A phenylalanine, set beside a proline on a surface helix, offered a conspicuous aromatic landmark on the target, a bacterial alcohol dehydrogenase. A 69-residue minibinder was edited against the surrounding site. All structures and binding outcomes described here were computational predictions, not measurements.

Target sequence: MAGKGKAAVFLGPGKGYEIKEFDIPDPEPDAILIKITMGGVCGSDLHFWRGDSPFFVAFTGAVGGHEMTGRVAKLGSNISTDSLGRPLKEGDRVCYAYFYPCHRCYQCNKGEFAACPDKVRTMAGMPGGPNPFNGAYAEYYYLRPSHWVFKVPDELSDEMVTPVNCALSQVTYGLHLAGLQMGDTLVVQGAGGLGTNACAVAKEMGADQVIAIDGLPGRLELAKQFGADHTIDINELKTPPERAQRVMELTGGRGADVVAELVGLPAAVPEGLQMTRSGGTYLVIGNISIGQTVSIDPSALVLGSRRIVGAIHYDPWVIPEALDFLVRTRTKYPHEEVVSHDKYQLDEINRAFEEAEWQRDGGGTKVRRAVIVP

Starting binder sequence: GEEERQRRYQELMDRLEDLERQVHALVDTGGDQAELRRLVREAQRTLEQVHEVLGMADAFGSYMVHMAN

Predicted complex (target, then binder):
Amino acid sequence: MAGKGKAAVFLGPGKGYEIKEFDIPDPEPDAILIKITMGGVCGSDLHFWRGDSPFFVAFTGAVGGHEMTGRVAKLGSNISTDSLGRPLKEGDRVCYAYFYPCHRCYQCNKGEFAACPDKVRTMAGMPGGPNPFNGAYAEYYYLRPSHWVFKVPDELSDEMVTPVNCALSQVTYGLHLAGLQMGDTLVVQGAGGLGTNACAVAKEMGADQVIAIDGLPGRLELAKQFGADHTIDINELKTPPERAQRVMELTGGRGADVVAELVGLPAAVPEGLQMTRSGGTYLVIGNISIGQTVSIDPSALVLGSRRIVGAIHYDPWVIPEALDFLVRTRTKYPHEEVVSHDKYQLDEINRAFEEAEWQRDGGGTKVRRAVIVP
Amino acid sequence: GEEERQRRYQELMDRLEDLERQVHALVDTGGDQAELRRLVREAQRTLEQVHEVLGMADAFGSYMVHMAN
């Protein structure tokens, strides 16, 4: 490829992004150059942008973003198929993992790719690598060797696919790890992008009942459209015991088979354990902030035979499952409503972040993710 | 002990804040890119030490578990 491409370079926490131009690389034999068609603003990207922790200074100079989809701009000379063996050509739409399990560690050799300790060293959003196109907020993404890439079915819009390599695959993977089964009740703590998708995925996995908990009425309404059978507004049931009691009422006094923590607050953990039935599983995905802790009573695990399961990222085999889920349900759930109808050009990125509604004004008022069309 | 760990943690966080100020100053003035990279590498090393103090060393370099809820 000849010419230059644009990318948004992170200026450090609280400093936003600067658009820069870089030479468009030719892909290595086992790599793929992607022309990005849509990039999403995930909640983690908002943490970086706001500067919620001095930790984020370590990412200064990187191209931001990881939630994305695009088209093959150029295949490396060794690449002729996607990761399922289907033919690939220039112009094909693709979805791909944004992190790179190493395939050489103990965890990878057990098939536990989400647990690979090296998977994030070169992932999207990290500085470094063979070229600057290592993030979603750019015209191009350099999909490195060891990638997992999947053709996107023609039926699916960019709006449907953009969350697949992040939020949708993460909850799909987490619900599998939690062992959600046909007939189960799922409680979703937090009805943001993760929680909304979790509702529909759980219903398609055969959940009999899905209960969504949030403090934003718009999020609860969207959760209902995505299959939540009941909602709990934390502004109406203001205490953990009241919310746990409501879950007990809805589950015949047993509690939920699976409770998914998708809100990222430590206090959600003891509350969610109260809602988890004897023999059930508490799935923790949202609590990712190092050093933020809460006390739990371990007798809740022993006396109730409960499991706590943590999940980060996903095993990449989940991506084709998530794409298939979207195809099967494209007229059943309003999948495009998880992203904003307002789209931003790459040079509008700082405005897009200013308008994103997660925690900017005391917890956010919008229910949809912002998207960048580079 | 626990008090020593807390003091070490705070010292490392203070260092990250200081590095952040230095990085921002270089960014604001369009300063030397080699010095900017050096400061960012120092921030990465400091973050490694934070993870070690918190017992999270296996999550280093990529604390990418900042996924949104």

The binder's first two helices initially lay against this phenylalanine, target F55, and its neighbours P54, V57, A58 and T60, while the third reached target V120 and I288. Each variant was compared with the parent sequence, the best design up to that point.

L16→Y + V40→T was predicted to be damaging. Binder L16, in helix 1, had rested against target P54 and F55, and V40, in helix 2, against target A58 and T60. The variant could not be placed reliably. Added hydroxyl groups may have suited these largely nonpolar contacts poorly, although neither edit was tested alone.

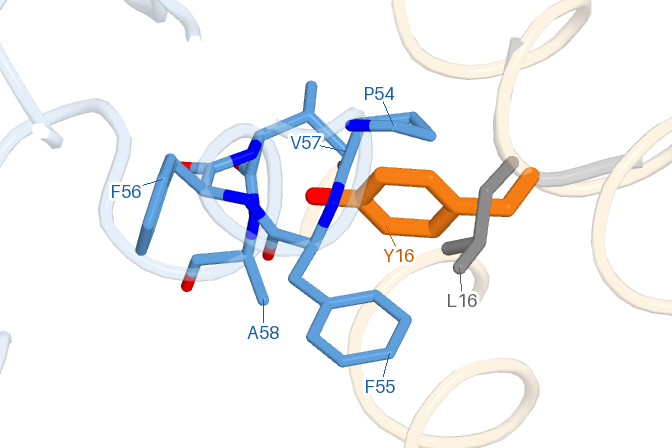
L16→Y overlaid on the parent pose near target P54 and F55, with the old side chain gray, the new one orange and target residues blue. In every panel, a dashed line is a polar contact in that particular model; the discussion ignores those that don't recur across predictions.

H24→L, in helix 1, was predicted to weaken binding. The histidine had hydrogen-bonded to the backbone of target P13 and leaned on K15. Leucine cannot form that bond, which may explain why no dependable binding arrangement emerged.

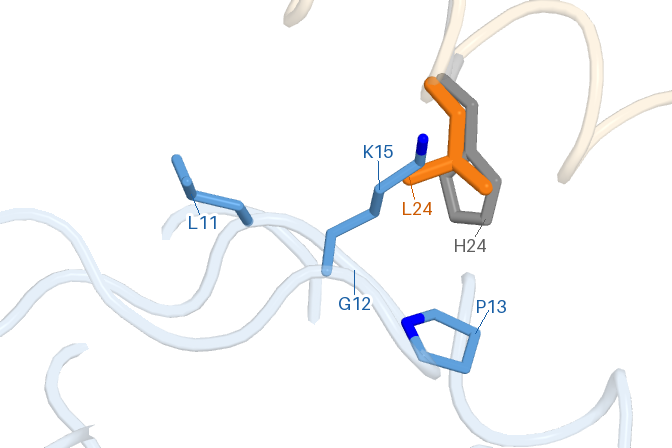
H24→L overlaid on the parent pose beside target P13 and K15.

Weaker binding was also predicted for L16→K + L54→Q. The leucines had supplied hydrophobic contacts, L16 to target P54 and F55, and L54, in helix 2, to target I290. With both replaced, the binder's placement became uncertain. Burying charged or polar groups there would plausibly be costly, but the two effects could not be separated.

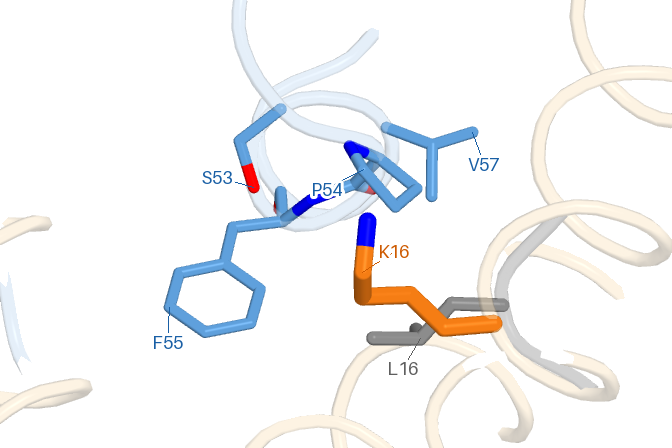
L16→K overlaid on the parent pose near target P54 and F55.

N69→Q, at the binder's C-terminus, was predicted to be tolerated. Whereas asparagine had no consistent partner, the new residue made a backbone hydrogen bond to target R219. The binder shifted, bringing its H66 against target C166 and L194 and its M67 against target G43, but without net benefit, and the edit was not kept.

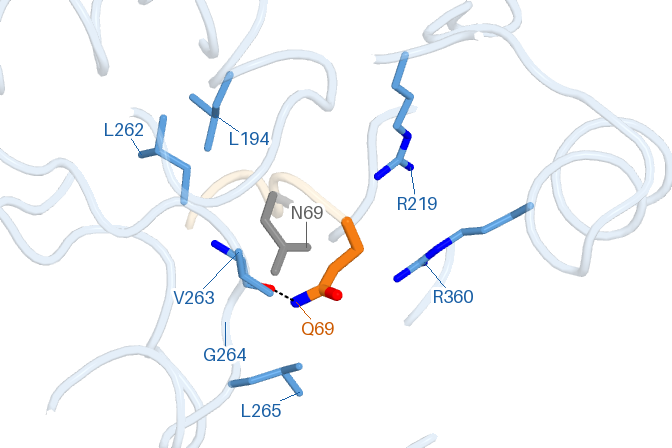
N69→Q with target L194 and R219.

D58→L, in helix 3, left predicted binding about the same. The aspartate had grazed target P117; in a shifted pose, the leucine met target V120, while binder F60 reached target F59 and M126. These added nonpolar contacts brought no evident advantage, and the parent sequence stood.

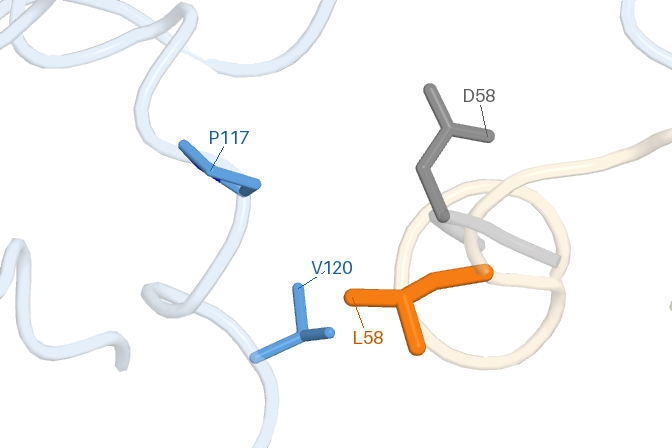
D58→L near target P117 and V120, with the earlier binder overlaid on the new pose.

The helix 3 pair Y63→I + M64→Y was predicted to be neutral. As the binder moved, position 63 exchanged target I288 for F48, F56 and F59. Position 64, previously just brushing target I312, lay against M123 and hydrogen-bonded to the G125 backbone. Binder V50 lost target F55, so gains and losses may have cancelled. Neither edit was retained.

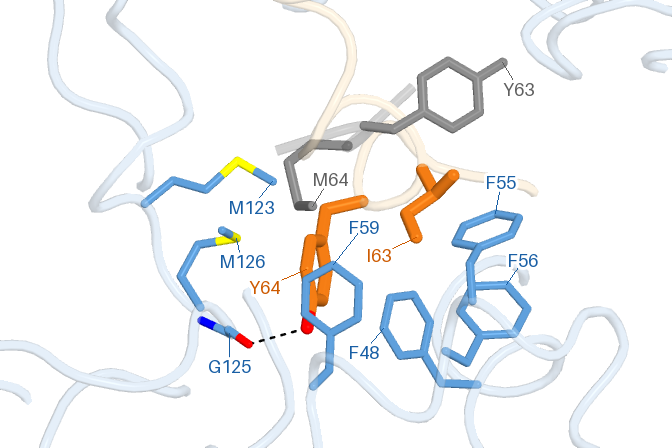
Y63→I + M64→Y among target F48, F56, F59, M123 and G125.

H51→F, in helix 2, was predicted to strengthen binding greatly. The histidine had scarcely reached target I290, whereas phenylalanine packed against it. The pose adjusted: binder M56 also met I290, S62 hydrogen-bonded to target K119 and Y63 reached target F55, although L16 lost target P54. A nonpolar ring probably complemented the isoleucine better than the polar imidazole had, and the rearrangement may have added to the gain. This variant became the parent sequence.

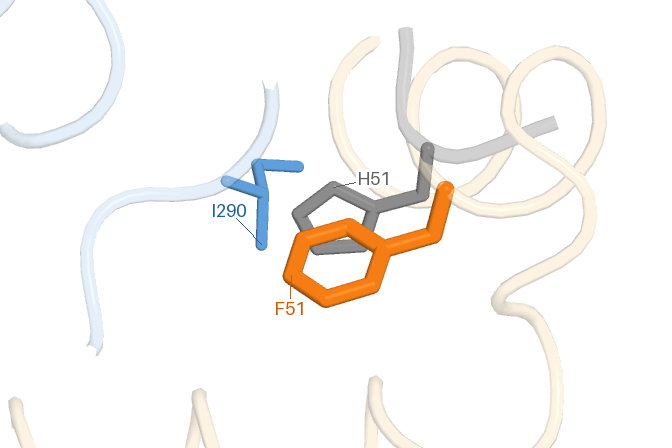
H51→F beside target I290.

L16→I + V40→F was predicted to be severely damaging. Binder I16 touched target P54 as well as F55, and F40 added target F59, M126 and P127 to the valine's contacts. Elsewhere, binder M56 lost target I290 and Y63 lost target F55. The bulky ring or the β-branched isoleucine may have disturbed the wider fit, but the contacts did not settle the cause. Both edits were discarded.

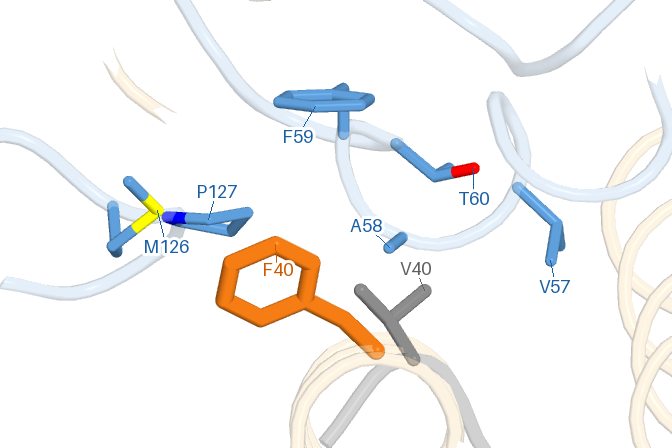
V40→F among target A58, F59, T60, M126 and P127.

M13→R + V65→A was predicted to be advantageous. In helix 1, position 13 moved from target F55 to P54, and binder Y9 took up contact with F55. In helix 3, alanine only skimmed target Y98, F99 and H313, against which valine had packed. Binder S62 gained target I312, Y63 moved from target F55 to I290, and M56 lost I290. The smaller side chain may have let helix 3 settle differently, though either edit could have been responsible. Both joined F51 in the parent sequence.

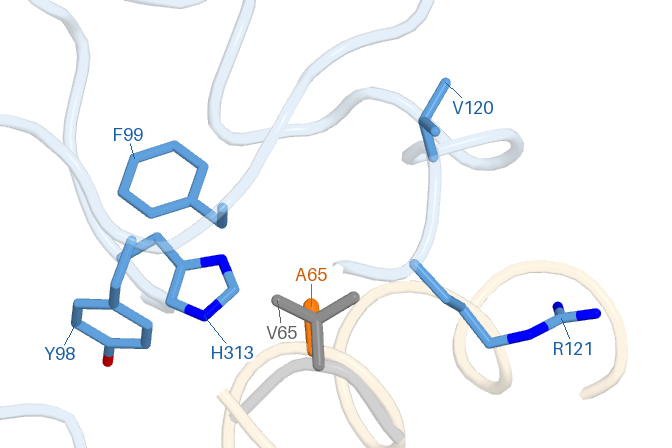
V65→A near target Y98, F99 and H313.

L47→V, in helix 2, made little difference to predicted binding and was not adopted. Both side chains contacted target F55, suggesting that a shorter hydrophobic group sufficed, even though binder Y9 moved from F55 to target G291 and L54 lost target I290.

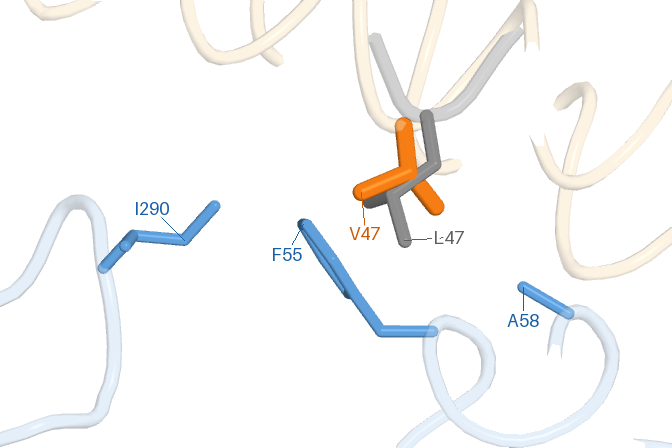
L47→V with target F55, A58 and I290.

E17→V + R37→L was predicted to be tolerated. Valine preserved the helix 1 contact with target P54, while leucine, in helix 2, largely withdrew from the arginine's partner, target P127. Neither charge appeared essential, and the parent sequence was unchanged.

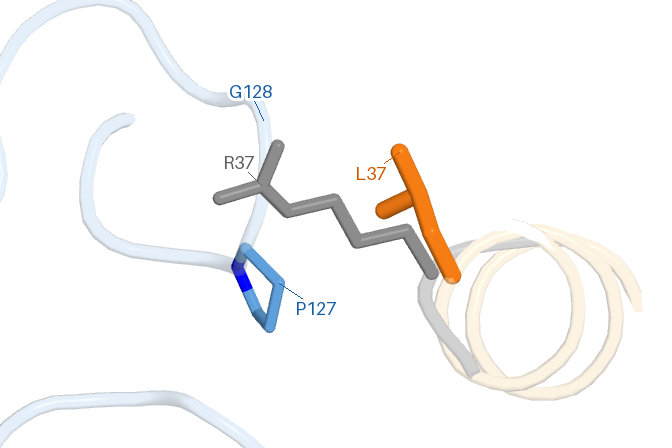
R37→L near target P127 and G128.

For F60→W + A68→L, both in helix 3, the prediction was again neutral. Position 60 stayed peripheral, brushing target V120 instead of R121, while L68 added target M123 to the alanine's contact with F59. Binder A65 gained target K119, but Y63 lost target I290. The pair was set aside.

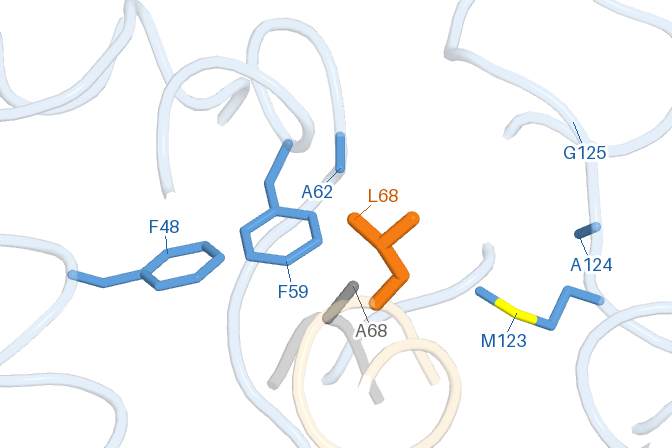
A68→L near target F59 and M123.

Q44→R, in helix 2, was predicted neither to strengthen nor to weaken binding appreciably. Arginine lay against target M126 rather than A58 but kept the hydrogen bond to the A58 backbone, which may explain the tolerance. Glutamine was retained.

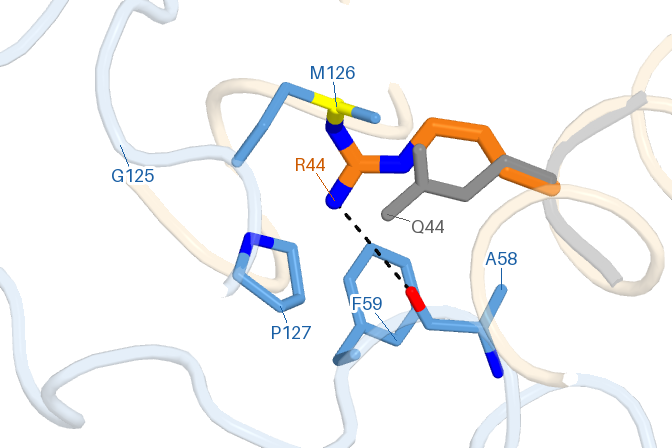
Q44→R with target A58 and M126.

Predicted binding was similarly unchanged by Q33→W, in helix 2. Glutamine had hardly touched target K20, whereas tryptophan spread over K20, M126 and P127. The contacts did not explain why this broader coverage brought no gain, and the edit was dropped.

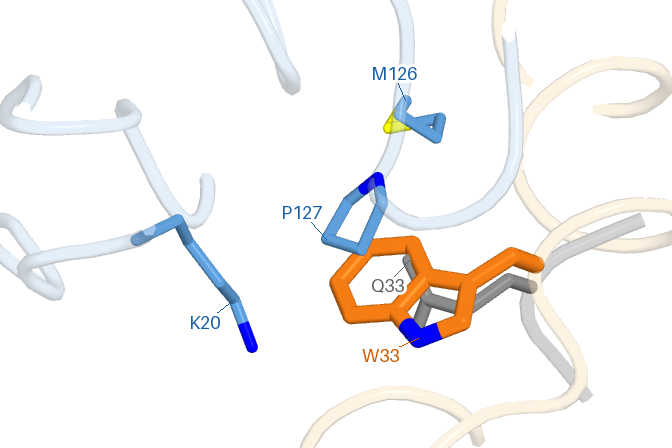
Q33→W beside target K20, M126 and P127.

Q33→E + S62→N was predicted to be tolerated, without advantage. Binder E33 formed a salt bridge with target K20 and met P127, while N62, in helix 3, preserved the serine's hydrogen bond to target K119 and its contact with I312. The cost of removing water from the charges may have offset the new ion pair. Neither edit was carried forward.

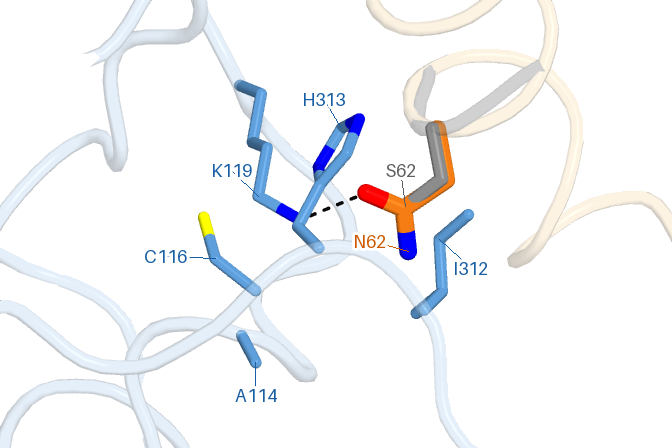
S62→N near target K119 and I312.

R41→D, in helix 2, had no appreciable predicted effect and was not kept. Neither residue engaged the target consistently, which probably explained the indifference to a charge reversal.

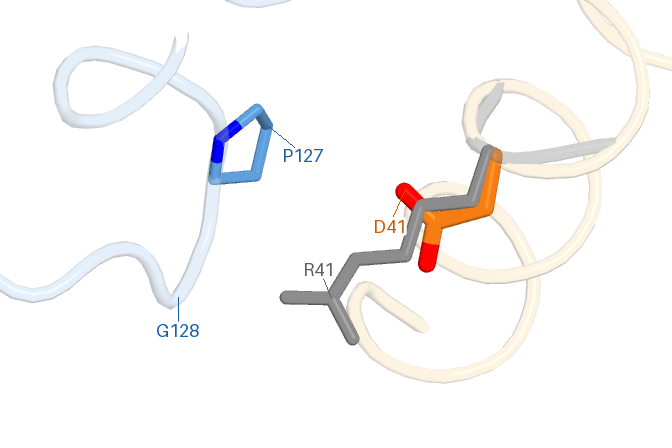
R41→D with target P127 and G128.

The best design overall carried M13→R + H51→F + V65→A. It was predicted to bind far better than the starting binder, with a confidently modelled interface.

Final binder sequence: GEEERQRRYQELRDRLEDLERQVHALVDTGGDQAELRRLVREAQRTLEQVFEVLGMADAFGSYMAHMAN

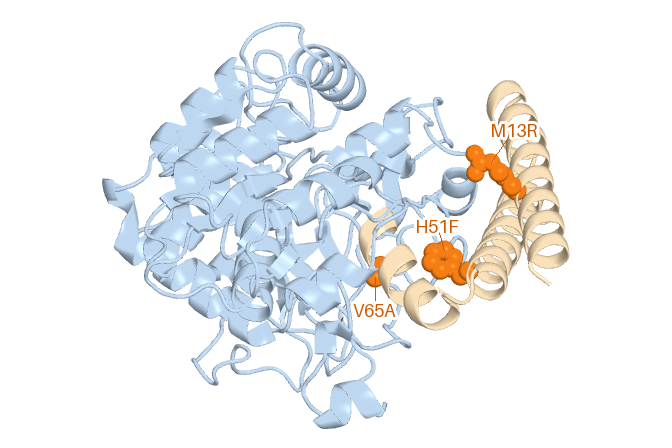
The final complex, with the target pale blue, the binder pale orange and side chains differing from the start shown as orange spheres.

Taken together, the predictions favored nonpolar coverage of two target features. Around target P54, F55, V57 and A58 lay binder Y9, L16, V23, A43, L47 and V50. Against target I290 lay binder L54, Y63 and F51, the only single edit that gave a gain. Arginine at 13 and a small residue at 65 were favored as a pair. Along helix 3, binder Y63, M64, M67 and A68 covered target F59, although several hydrophobic replacements there were tolerated.

Polar contacts bordered these patches: binder H24 and Q44 hydrogen-bonded to the target backbone, D28 paired with target K15, and S62 bonded to target K119. Replacements preserving the hydrogen bonds at 44 and 62 were tolerated, while extra contacts from position 33 added nothing evident. The predictions favored keeping a hydrogen-bonding histidine at 24 and modestly sized aliphatic residues at L16, V40 and L54. On the evidence of paired edits only, they argued against polar groups at those three positions, and against β-branching at 16 combined with aromatic bulk at 40.